# Pairing a minibinder with the strand edges of a DUF6314 domain

## The two chains

Which proteins are these? The target is a DUF6314 domain-containing protein from Pseudomonadota, and the sequence shown may be one domain of it. The binder is an 81-residue minibinder.

Target sequence: MEPGGAQLHGDAVFARFGEGALAYRESGILTLADGRVFSACRQYRYRLSEDSVVVEFADGPHIGTQFLSLSFSRTDTGLEASGVYACGDDTYHATYRILGPAAFEVVIMVQGPAKAYELVSRYSRSG

Starting binder sequence: DYRVEQRIVRFEDGVLLAAEYPRGARPPDRIRLELADGSAVVLEPIFRLRSSDDGPVDVFWVPREDEERVRRALERYLASL

Here is the predicted structure of the unmutated complex.
């Protein structure tokens, strides 16, 4: 593990939530570079339409508000969408890539006056 | 059902500092810390987590040049709770 970094290993579940929506729940263990471990939990709601998805916060201080609006298009490697979220002076650039029926990836680049980091999340389906 | 692996790619001049709160505490969404030189910094957590004792834990990204000053101020803040 690189100094100053962090790693999460866990599970994410999408469950049907009414018409045209999925409840997303992520839980796992986050490990800091110094070896300390903490449990992590994150929730979103995904609202689906034909080729687009709106992601809303389902936990935290902004619960119920929009995080991302994603319109998927086909690329050489699969379906891809990007979105931008502005929080104060910070900007979050997210890219979703659908790699196949059992895998997808989300990359979030965070930039602001006092922070600059990148989150890479890889999802795989068991079975 | 998905397995998820998440990684932070740190930038070369930063560190992560963790603030472990007592069980049952409600940490603020941001904290203002007074540094030893009289200046102040406002921090927002990049992760909001739980310890093994089920206490809240906030993790902050801090520039390396500020690490020691912010760490000491954070320790004082937590000790005052």
């Amino acid at each position: 593990m690189e100094p100053g970094g962090a790693q999460l290993h866990g599970d994410a579940v999408f469950a049907r939530f009414g018409e045209g929506a999925l409840a997303y729940r992520e839980s796992g263990i986050l490990t800091l570079a110094d070896g300390r471990v903490f449990s992590a939990c994150r929730q979103y709601r995904y609202r689906l339409s034909e080729d687009s998805v709106v992601v809303e916060f389902a936990d935290g201080p902004h619960i119920g508000t929009q995080f991302l609006s994603l319109s998927f298009s086909r690329t050489d490697t699969g379906l891809e969408a990007s979105g931008v979220y502005a929080c104060g002076d910070d900007t979050y650039h997210a890219t979703y890539r659908i790699l196949g029926p059992a895998a997808f990836e989300v990359v979030i680049m965070v930039q602001g006056p006092a922070k600059a980091y990148e989150l890479v999340s890889r999802y795989s389906r068991s079975g | 059902d998905y397995r998820v692996e998440q990684r932070i790619v740190r930038f070369e001049d930063g560190v992560l500092l963790a603030a472990e709160y007592p069980r049952g505490a409600r940490p603020p969404d941001r904290i203002r810390l007074e540094l030893a030189d009289g200046s102040a910094v406002v921090l927002e957590p990049i992760f909001r987590l739980r310890s093994s004792d089920d206490g809240p834990v906030d993790v902050f990204w801090v520039p390396r040049e500020d690490e020691e000053r912010v760490r000491r101020a954070l320790e004082r803040y937590l000790a005052s709770l």

How is each effect known? Structures and effects on binding all come from a structure prediction model; none has been measured in a laboratory. Each mutant is compared with the parent sequence, meaning the best design so far, which at first is the starting binder.

## The site

Where does the binder sit? Its first strand lies between two target strands. Binder residues 2, 4, 6 and 8 pair through their backbones with target Ala12, Gly10, Leu8 and Ala6, while residues 3, 5, 7 and 9 pair with target Ser124, Arg122, Val120 and Glu118. Binder strands 2, 5 and 6 cover a greasy target patch around Leu30, Phe38 and Ala40. Charged target residues, including Arg36, Asp90 and Lys115, lie around it.

## First strand, turn and sheet face

What happens with Arg7→Val + Ser51→Glu? In the parent sequence, Arg7 packs against target Gln7 and pairs with Val120 through its backbone. Ser51, on strand 5, only grazes target Phe38.

Result: The mutant is predicted to weaken binding, so the parent sequence stays. The model gives no reliable placement for either new residue. One likely reason is that Glu51 puts a charge beside greasy Phe38.

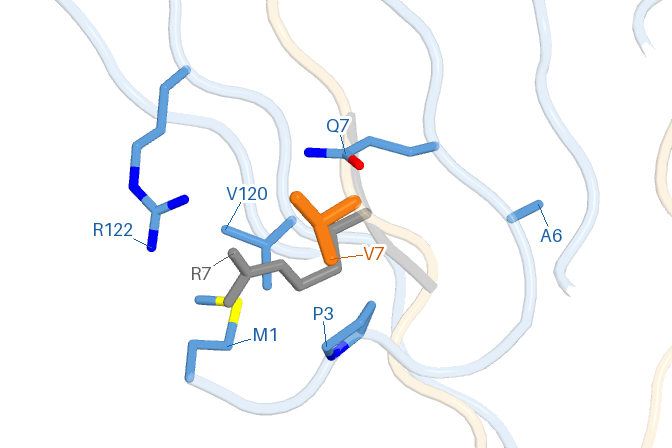
Arg7→Val, with the old side chain in gray, the new one in orange and target residues in blue, including Gln7, Val120 and Arg122. Here and below, any dashes link polar atoms that lie close in one sampled model; the text counts only contacts that most of the models share.

What do Gly14→Ala + Ile46→His do? Gly14 starts strand 2 and lies just within reach of target Gly4. Ile46, on strand 5, packs against target Tyr117.

Result: The modelled interaction gets weaker, and the parent sequence is kept. The new contacts can't be read with confidence. Histidine is more polar than isoleucine, which may suit the ring of Tyr117 less well, but the two substitutions are not separated.

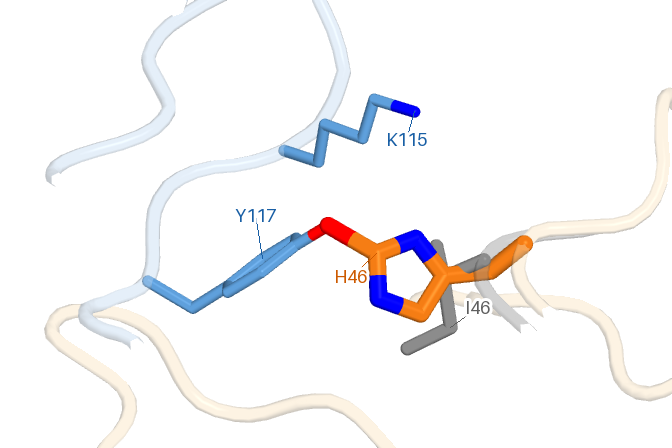
Ile46→His beside target Lys115 and Tyr117.

How does the site take Leu16→Tyr + Leu49→Glu? Leu16, on strand 2, rests on target Gly4 and Gly5. Leu49, on strand 5, covers target Leu30, Phe38 and Ala40.

Result: Binding is predicted to weaken, and the parent sequence remains. No dependable pose shows where the new side chains go. The likely problem is Glu49, which would bring a charge to a nonpolar patch.

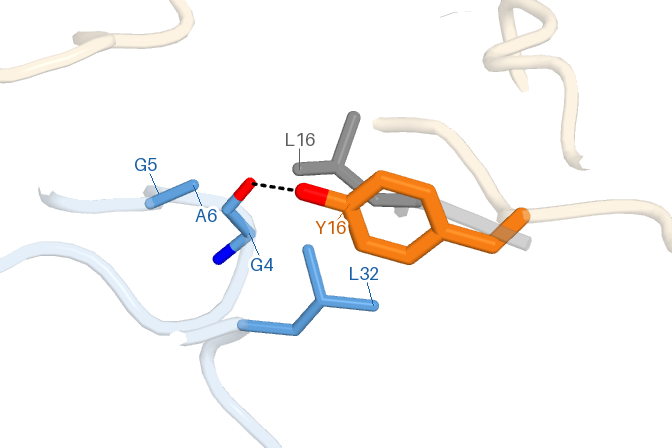
Leu16→Tyr near target Gly4, Gly5, Ala6 and Leu32.

Can Glu44→Lys + Leu49→Phe do better? Glu44, in a loop, forms a salt bridge with target Lys115 but also lies near target Asp90, which has the same charge. Leu49 covers Leu30, Phe38 and Ala40.

Result: No; this mutant too has a weaker modelled interaction, and it is not carried forward. Its contacts are uncertain. Lys44 would probably repel Lys115, although it could also attract Asp90, so charge alone doesn't settle the matter.

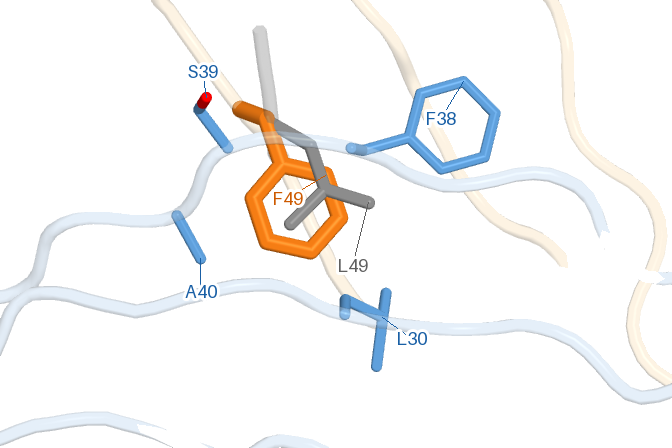
Leu49→Phe among target Leu30, Phe38, Ser39 and Ala40.

## Along the first strand

What follows from Arg3→Tyr + Glu20→His? Arg3 pairs with target Ser124 through its backbone. Glu20, on strand 2, forms a salt bridge with target Arg36 and packs against Phe38.

Result: The mutant is predicted to bind more weakly, leaving the parent sequence in place. Neither new residue has a trustworthy pose. Losing the negative charge that answers Arg36 is a plausible cause, though Tyr3 may contribute.

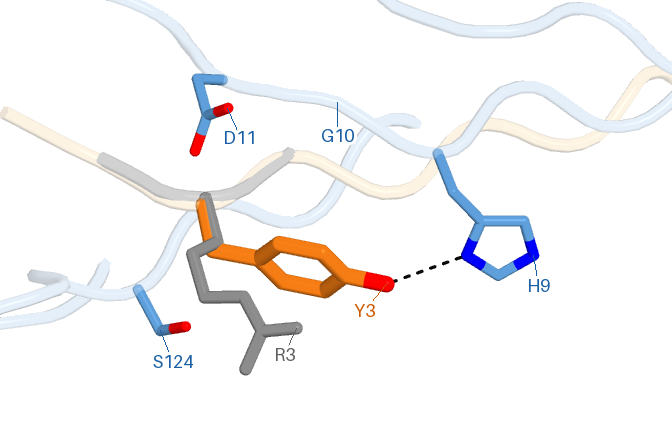
Arg3→Tyr near target His9, Gly10, Asp11 and Ser124.

What if the mutant carries Ile8→Ser + Leu16→Gln? Ile8 pairs with target Ala6 through its backbone, and its side chain packs against Ala6, Tyr117 and Leu119. Leu16 rests on Gly4 and Gly5.

Result: The modelled interaction weakens, and the parent sequence stands. The replacement contacts are unresolved. Both substitutions trade a greasy side chain for a polar one, which probably costs nonpolar packing.

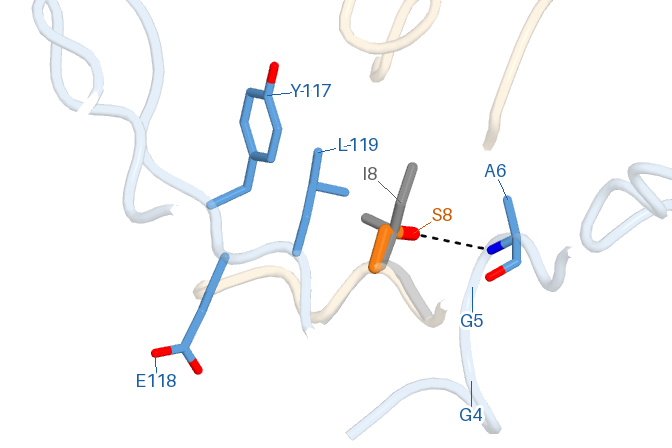
Ile8→Ser near target Ala6, Tyr117 and Leu119.

And Val4→Asn + Leu16→Tyr? Val4 pairs with target Gly10 through its backbone and packs against Gly10, Asp11, Glu26 and Tyr123. Leu16 again sits on Gly4 and Gly5.

Result: Weaker binding is predicted, so neither substitution is kept. The model doesn't place them confidently. Asn4 is polar yet has no charge to answer Glu26, which may make it a poor exchange for valine.

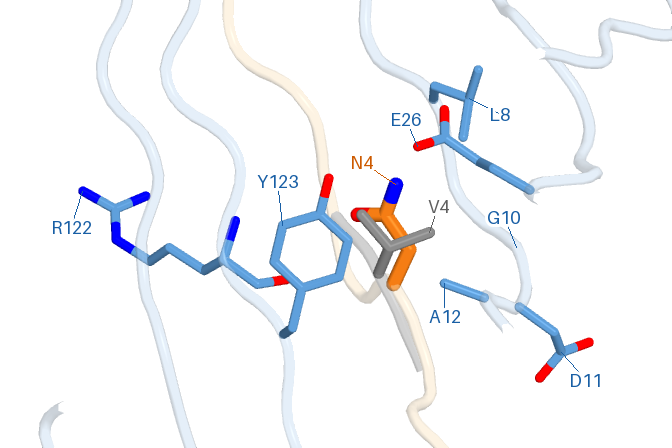
Val4→Asn near target Gly10, Asp11, Glu26 and Tyr123.

## The start of the first strand and its neighbors

How does the site respond to Tyr2→Trp + Val4→Lys? Tyr2 pairs with target Ala12 through its backbone, packs against Phe14, Phe104, Tyr123, Ser124 and Arg125, and makes a hydrogen bond to Arg125. Val4 has the contacts just described.

Result: The mutant is predicted to strengthen binding and becomes the parent sequence. Trp2 loses the hydrogen bond to Arg125 but adds packing on Ala12, Ala102 and Ala103. Lys4 keeps its backbone pairing and gains a salt bridge with Glu26. The larger aromatic surface and the opposite charges both offer likely reasons; their shares are unknown.

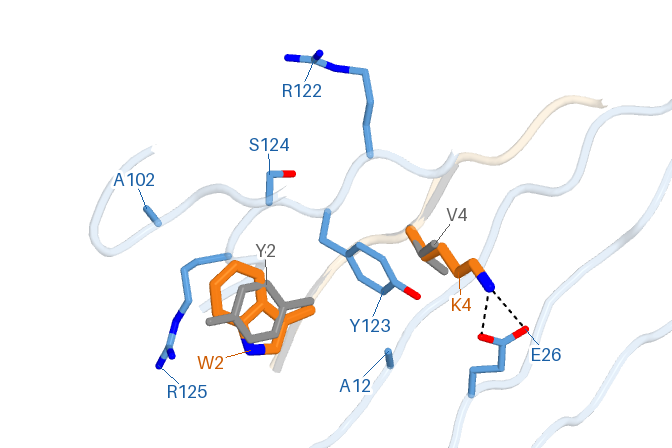
Tyr2→Trp and Val4→Lys near target Ala12, Glu26, Ala102, Tyr123 and Arg125.

What do Arg7→Tyr + Glu44→Ile change? In this parent sequence, Arg7 pairs with Val120 through its backbone, and Glu44 lies near like-charged Asp90.

Result: The modelled interaction gets much weaker, and the parent sequence is unchanged. The new contacts are not predicted reliably. Removing Glu44 takes away a repulsion, so the listed contacts don't explain the size of the loss.

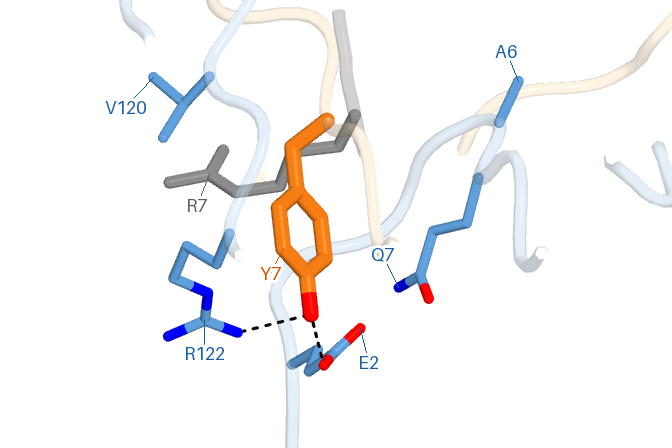
Arg7→Tyr near target Glu2, Gln7, Val120 and Arg122.

What does Lys4→Ile do by itself? Lys4 packs against target Leu8, Glu26 and Tyr123, pairs with Gly10 through its backbone and forms the salt bridge with Glu26.

Result: Binding is predicted to strengthen, and Ile4 joins Trp2 in the parent sequence. The salt bridge goes, but the backbone pairing stays, and Ile4 packs against Gly10, Asp11 and Tyr123. Nonpolar packing at Tyr123 may be worth more here than the charge pair. Nearby, Arg10 now touches Pro3, and Leu16 touches Ala6.

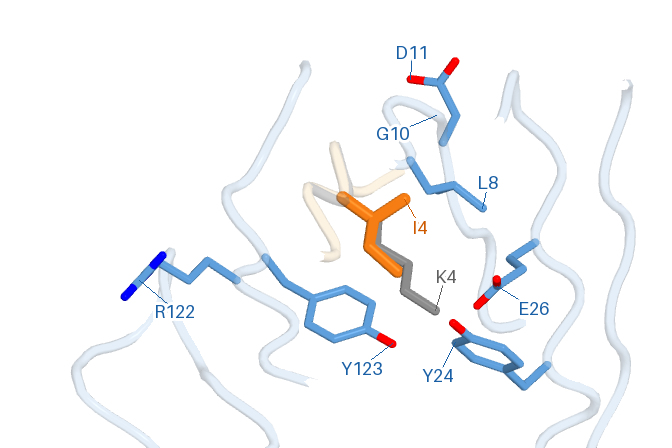
Lys4→Ile near target Gly10, Asp11, Glu26 and Tyr123.

## Strand 6 and the sheet face

What happens with Ala18→Val + Trp61→Tyr? Ala18, on strand 2, packs against target Phe38. Trp61, on strand 6, packs against Ala114, Lys115, Ala116 and Tyr117.

Result: The mutant is predicted to weaken binding greatly, so the parent sequence holds. Its pose is too uncertain to list contacts. Tyrosine offers less aromatic surface than tryptophan, a possible reason, but Val18 may matter too.

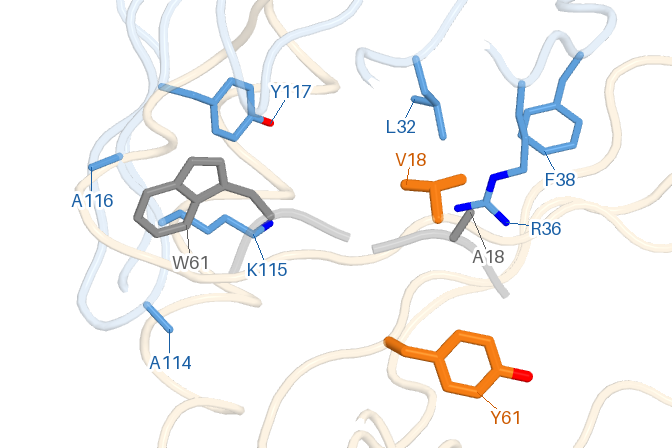
Ala18→Val and Trp61→Tyr, laid onto the earlier design's pose, near target Phe38, Lys115 and Tyr117.

Does Gln6→Asp + Trp61→Tyr fare differently? Gln6 pairs with target Leu8 through its backbone, packs against Ser121 and makes a hydrogen bond to it. Trp61 has the same contacts as before.

Result: It does not; the modelled interaction is again far weaker, and the parent sequence is retained. No firm pose is available. Asp6 is shorter than glutamine and may not reach Ser121 as well, though Tyr61 is also present.

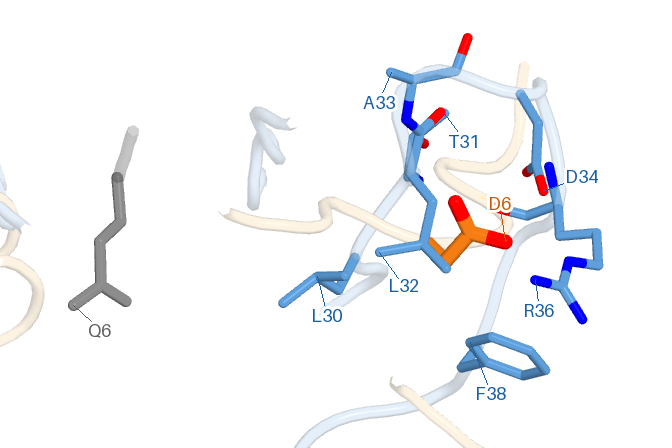
Gln6→Asp, laid onto the earlier design's pose, with target residues including Leu30, Leu32, Arg36 and Phe38.

What about Arg7→Val + Glu44→Tyr? Arg7 pairs with Val120 through its backbone and lies near like-charged Arg122. Glu44 is near Asp90 and forms a salt bridge with Lys115.

Result: A large weakening is predicted, and the mutant is set aside. The model doesn't settle the new contacts. Losing the charge that answers Lys115 may contribute; taking Arg7 away from Arg122 evidently doesn't rescue the pair.

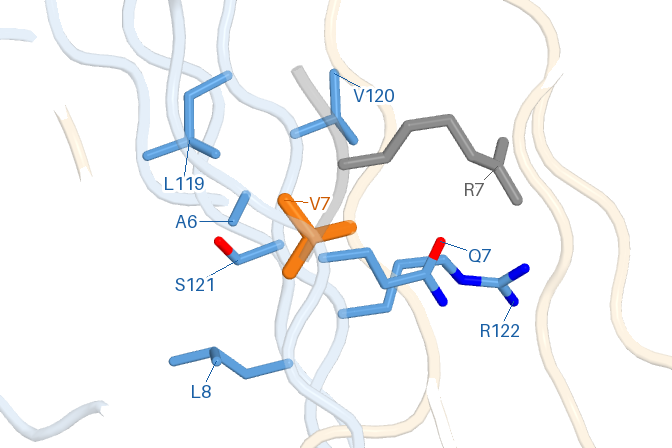
Arg7→Val near target Gln7, Val120, Ser121 and Arg122.

How do Arg10→Gln + Arg50→Leu behave? The Arg10 side chain makes a hydrogen bond to the backbone of target Pro3 and packs against Pro3 and Gly4. Arg50, on strand 5, pairs with Ser39 through its backbone.

Result: The modelled interaction weakens sharply, and the parent sequence stays. Gln10 keeps only Gly4, while Leu50 loses the Ser39 pairing and just grazes Ser39 and Cys41. Leu49, Ser51 and Trp61 each lose a contact as well. The lost hydrogen bonds are the likely cost.

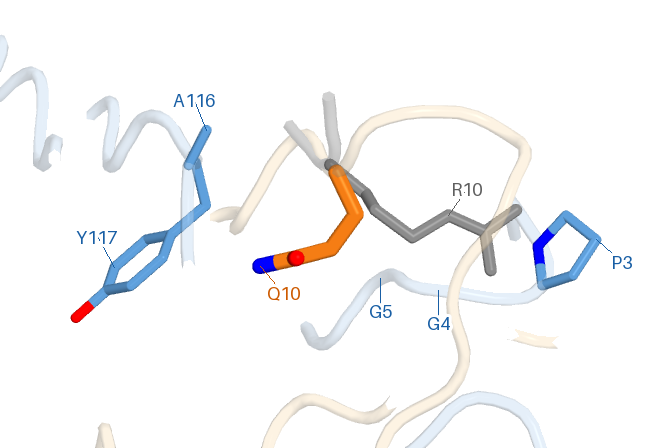
Arg10→Gln near target Pro3, Gly4, Gly5 and Tyr117.

What is the effect of Trp61→Tyr alone? Trp61 packs against Ala114, Lys115, Ala116 and Tyr117.

Result: Binding is predicted to be much weaker, and Trp61 remains in the parent sequence. The new pose is not reliable. The smaller aromatic surface is a possible reason, and in this background the substitution is harmful without any partner.

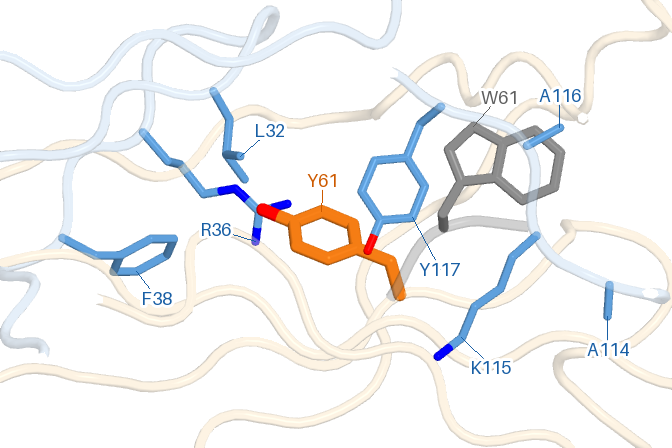
Trp61→Tyr, laid onto the earlier design's pose, near target Ala114, Lys115, Ala116 and Tyr117.

## Loop, strand edge and strand 6 together

Can the site accept Glu44→Leu + Arg50→Ala? Glu44 forms a salt bridge with Lys115 near like-charged Asp90, and Arg50 pairs with Ser39 through its backbone.

Result: The mutant is predicted to bind far more weakly and is not kept. Its contacts remain unclear. Leu44 can't form a salt bridge with Lys115, a likely loss, but Ala50 may share the blame.

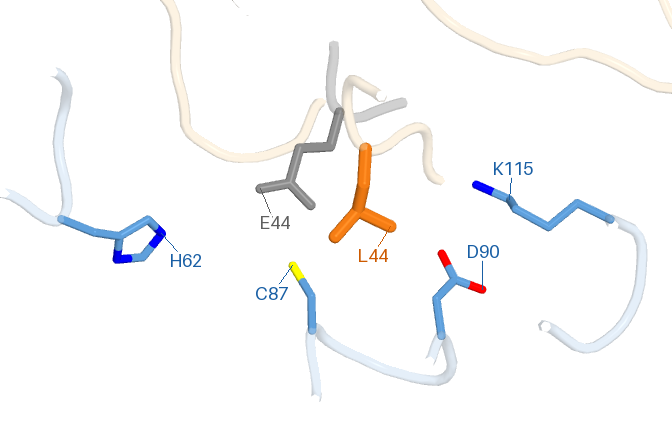
Glu44→Leu near target His62, Cys87, Asp90 and Lys115.

What does Gln6→Phe do alone? Gln6 pairs with Leu8 through its backbone and makes a hydrogen bond to Ser121.

Result: A large weakening is predicted, so Gln6 stays. Phe6 pairs instead with Arg122 and packs against it, and Arg7 loses its pairing with Val120. Ile4 gains contact with Ala12 and Glu26. Phenylalanine can't replace the side-chain hydrogen bond, which may be part of the cost.

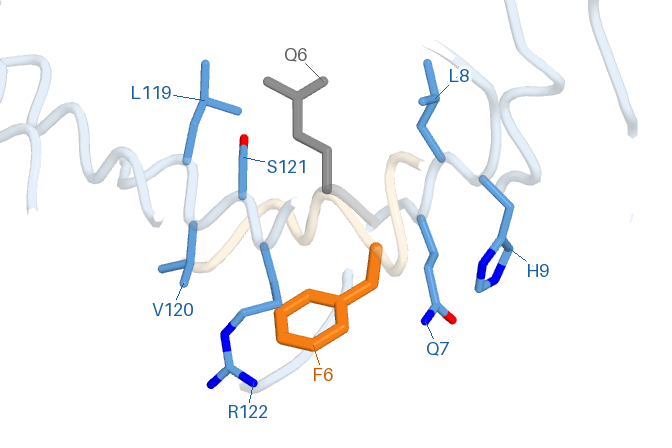
Gln6→Phe near target Leu8, Val120, Ser121 and Arg122.

What happens with Phe11→Leu + Trp61→Tyr? Phe11, near the end of the first strand, packs against Ala116 and Tyr117. Trp61 touches Ala114, Lys115, Ala116 and Tyr117.

Result: Binding is predicted to strengthen greatly, and the mutant becomes the parent sequence. Leu11 pairs with Glu2 through its backbone and packs against Gly5, while Tyr61 keeps all four of Trp61's contacts. Gln6 loses its links to Leu8 and Ser121, and Ile4 gains Ala12 and Glu26. Since Tyr61 alone does harm, Leu11 makes the difference beside it, perhaps because a smaller side chain lets the strand settle differently.

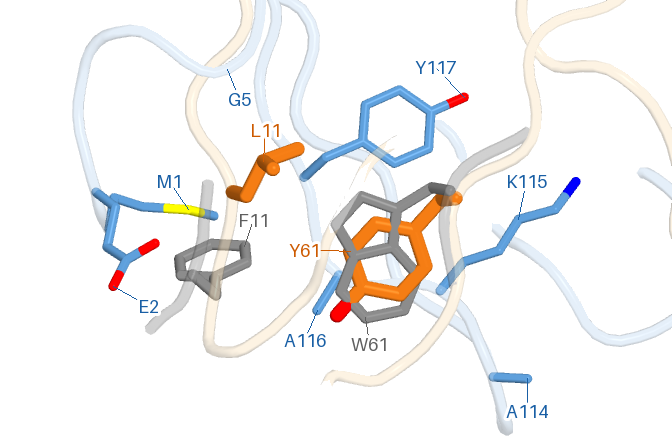
Phe11→Leu and Trp61→Tyr near target Glu2, Gly5, Lys115 and Tyr117.

## The final complex

Which design is best overall? It is this last mutant, which carries Trp2, Ile4, Leu11 and Tyr61 and is predicted to bind far more strongly than the starting binder.

Final binder sequence: DWRIEQRIVRLEDGVLLAAEYPRGARPPDRIRLELADGSAVVLEPIFRLRSSDDGPVDVFYVPREDEERVRRALERYLASL

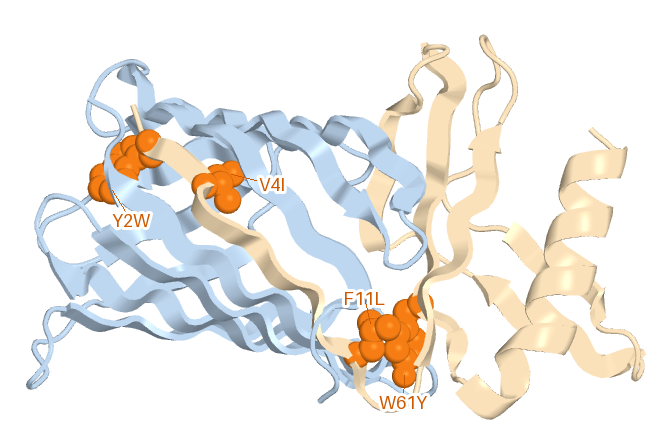
The whole final complex, with the target in pale blue, the binder in pale orange and the side chains that differ from the start as orange spheres.

## What this target wants from a binder

Which positions carry the interface? The predictions favor a first strand paired on both sides. At its start, a large aromatic at 2 suits the pocket of Phe14, Phe104 and Tyr123, though Trp2 was tested only with Lys4. At 4, a nonpolar, branched isoleucine beats lysine in a direct comparison.

What should the middle of the strand keep? Gln6 and Arg7 are best left alone: phenylalanine at 6 fails by itself, and every change at 7 fails, though always with a partner. In the final model, Arg7 forms a salt bridge with target Glu26 and hydrogen bonds to Ser121 and Tyr123.

What about 11 and 61? They should be chosen together. Tyr61 is predicted to hurt beside Phe11 and to work beside Leu11; Leu11 with Trp61 is untested.

What should be avoided? The predictions disfavor replacing Leu16, Glu44, Leu49 or Arg50, but each was changed only alongside another residue, so the blame is shared. The safest reading is to keep nonpolar side chains over Leu30, Phe38 and Ala40, a negative charge at 44 facing Lys115, and another at 20 facing Arg36.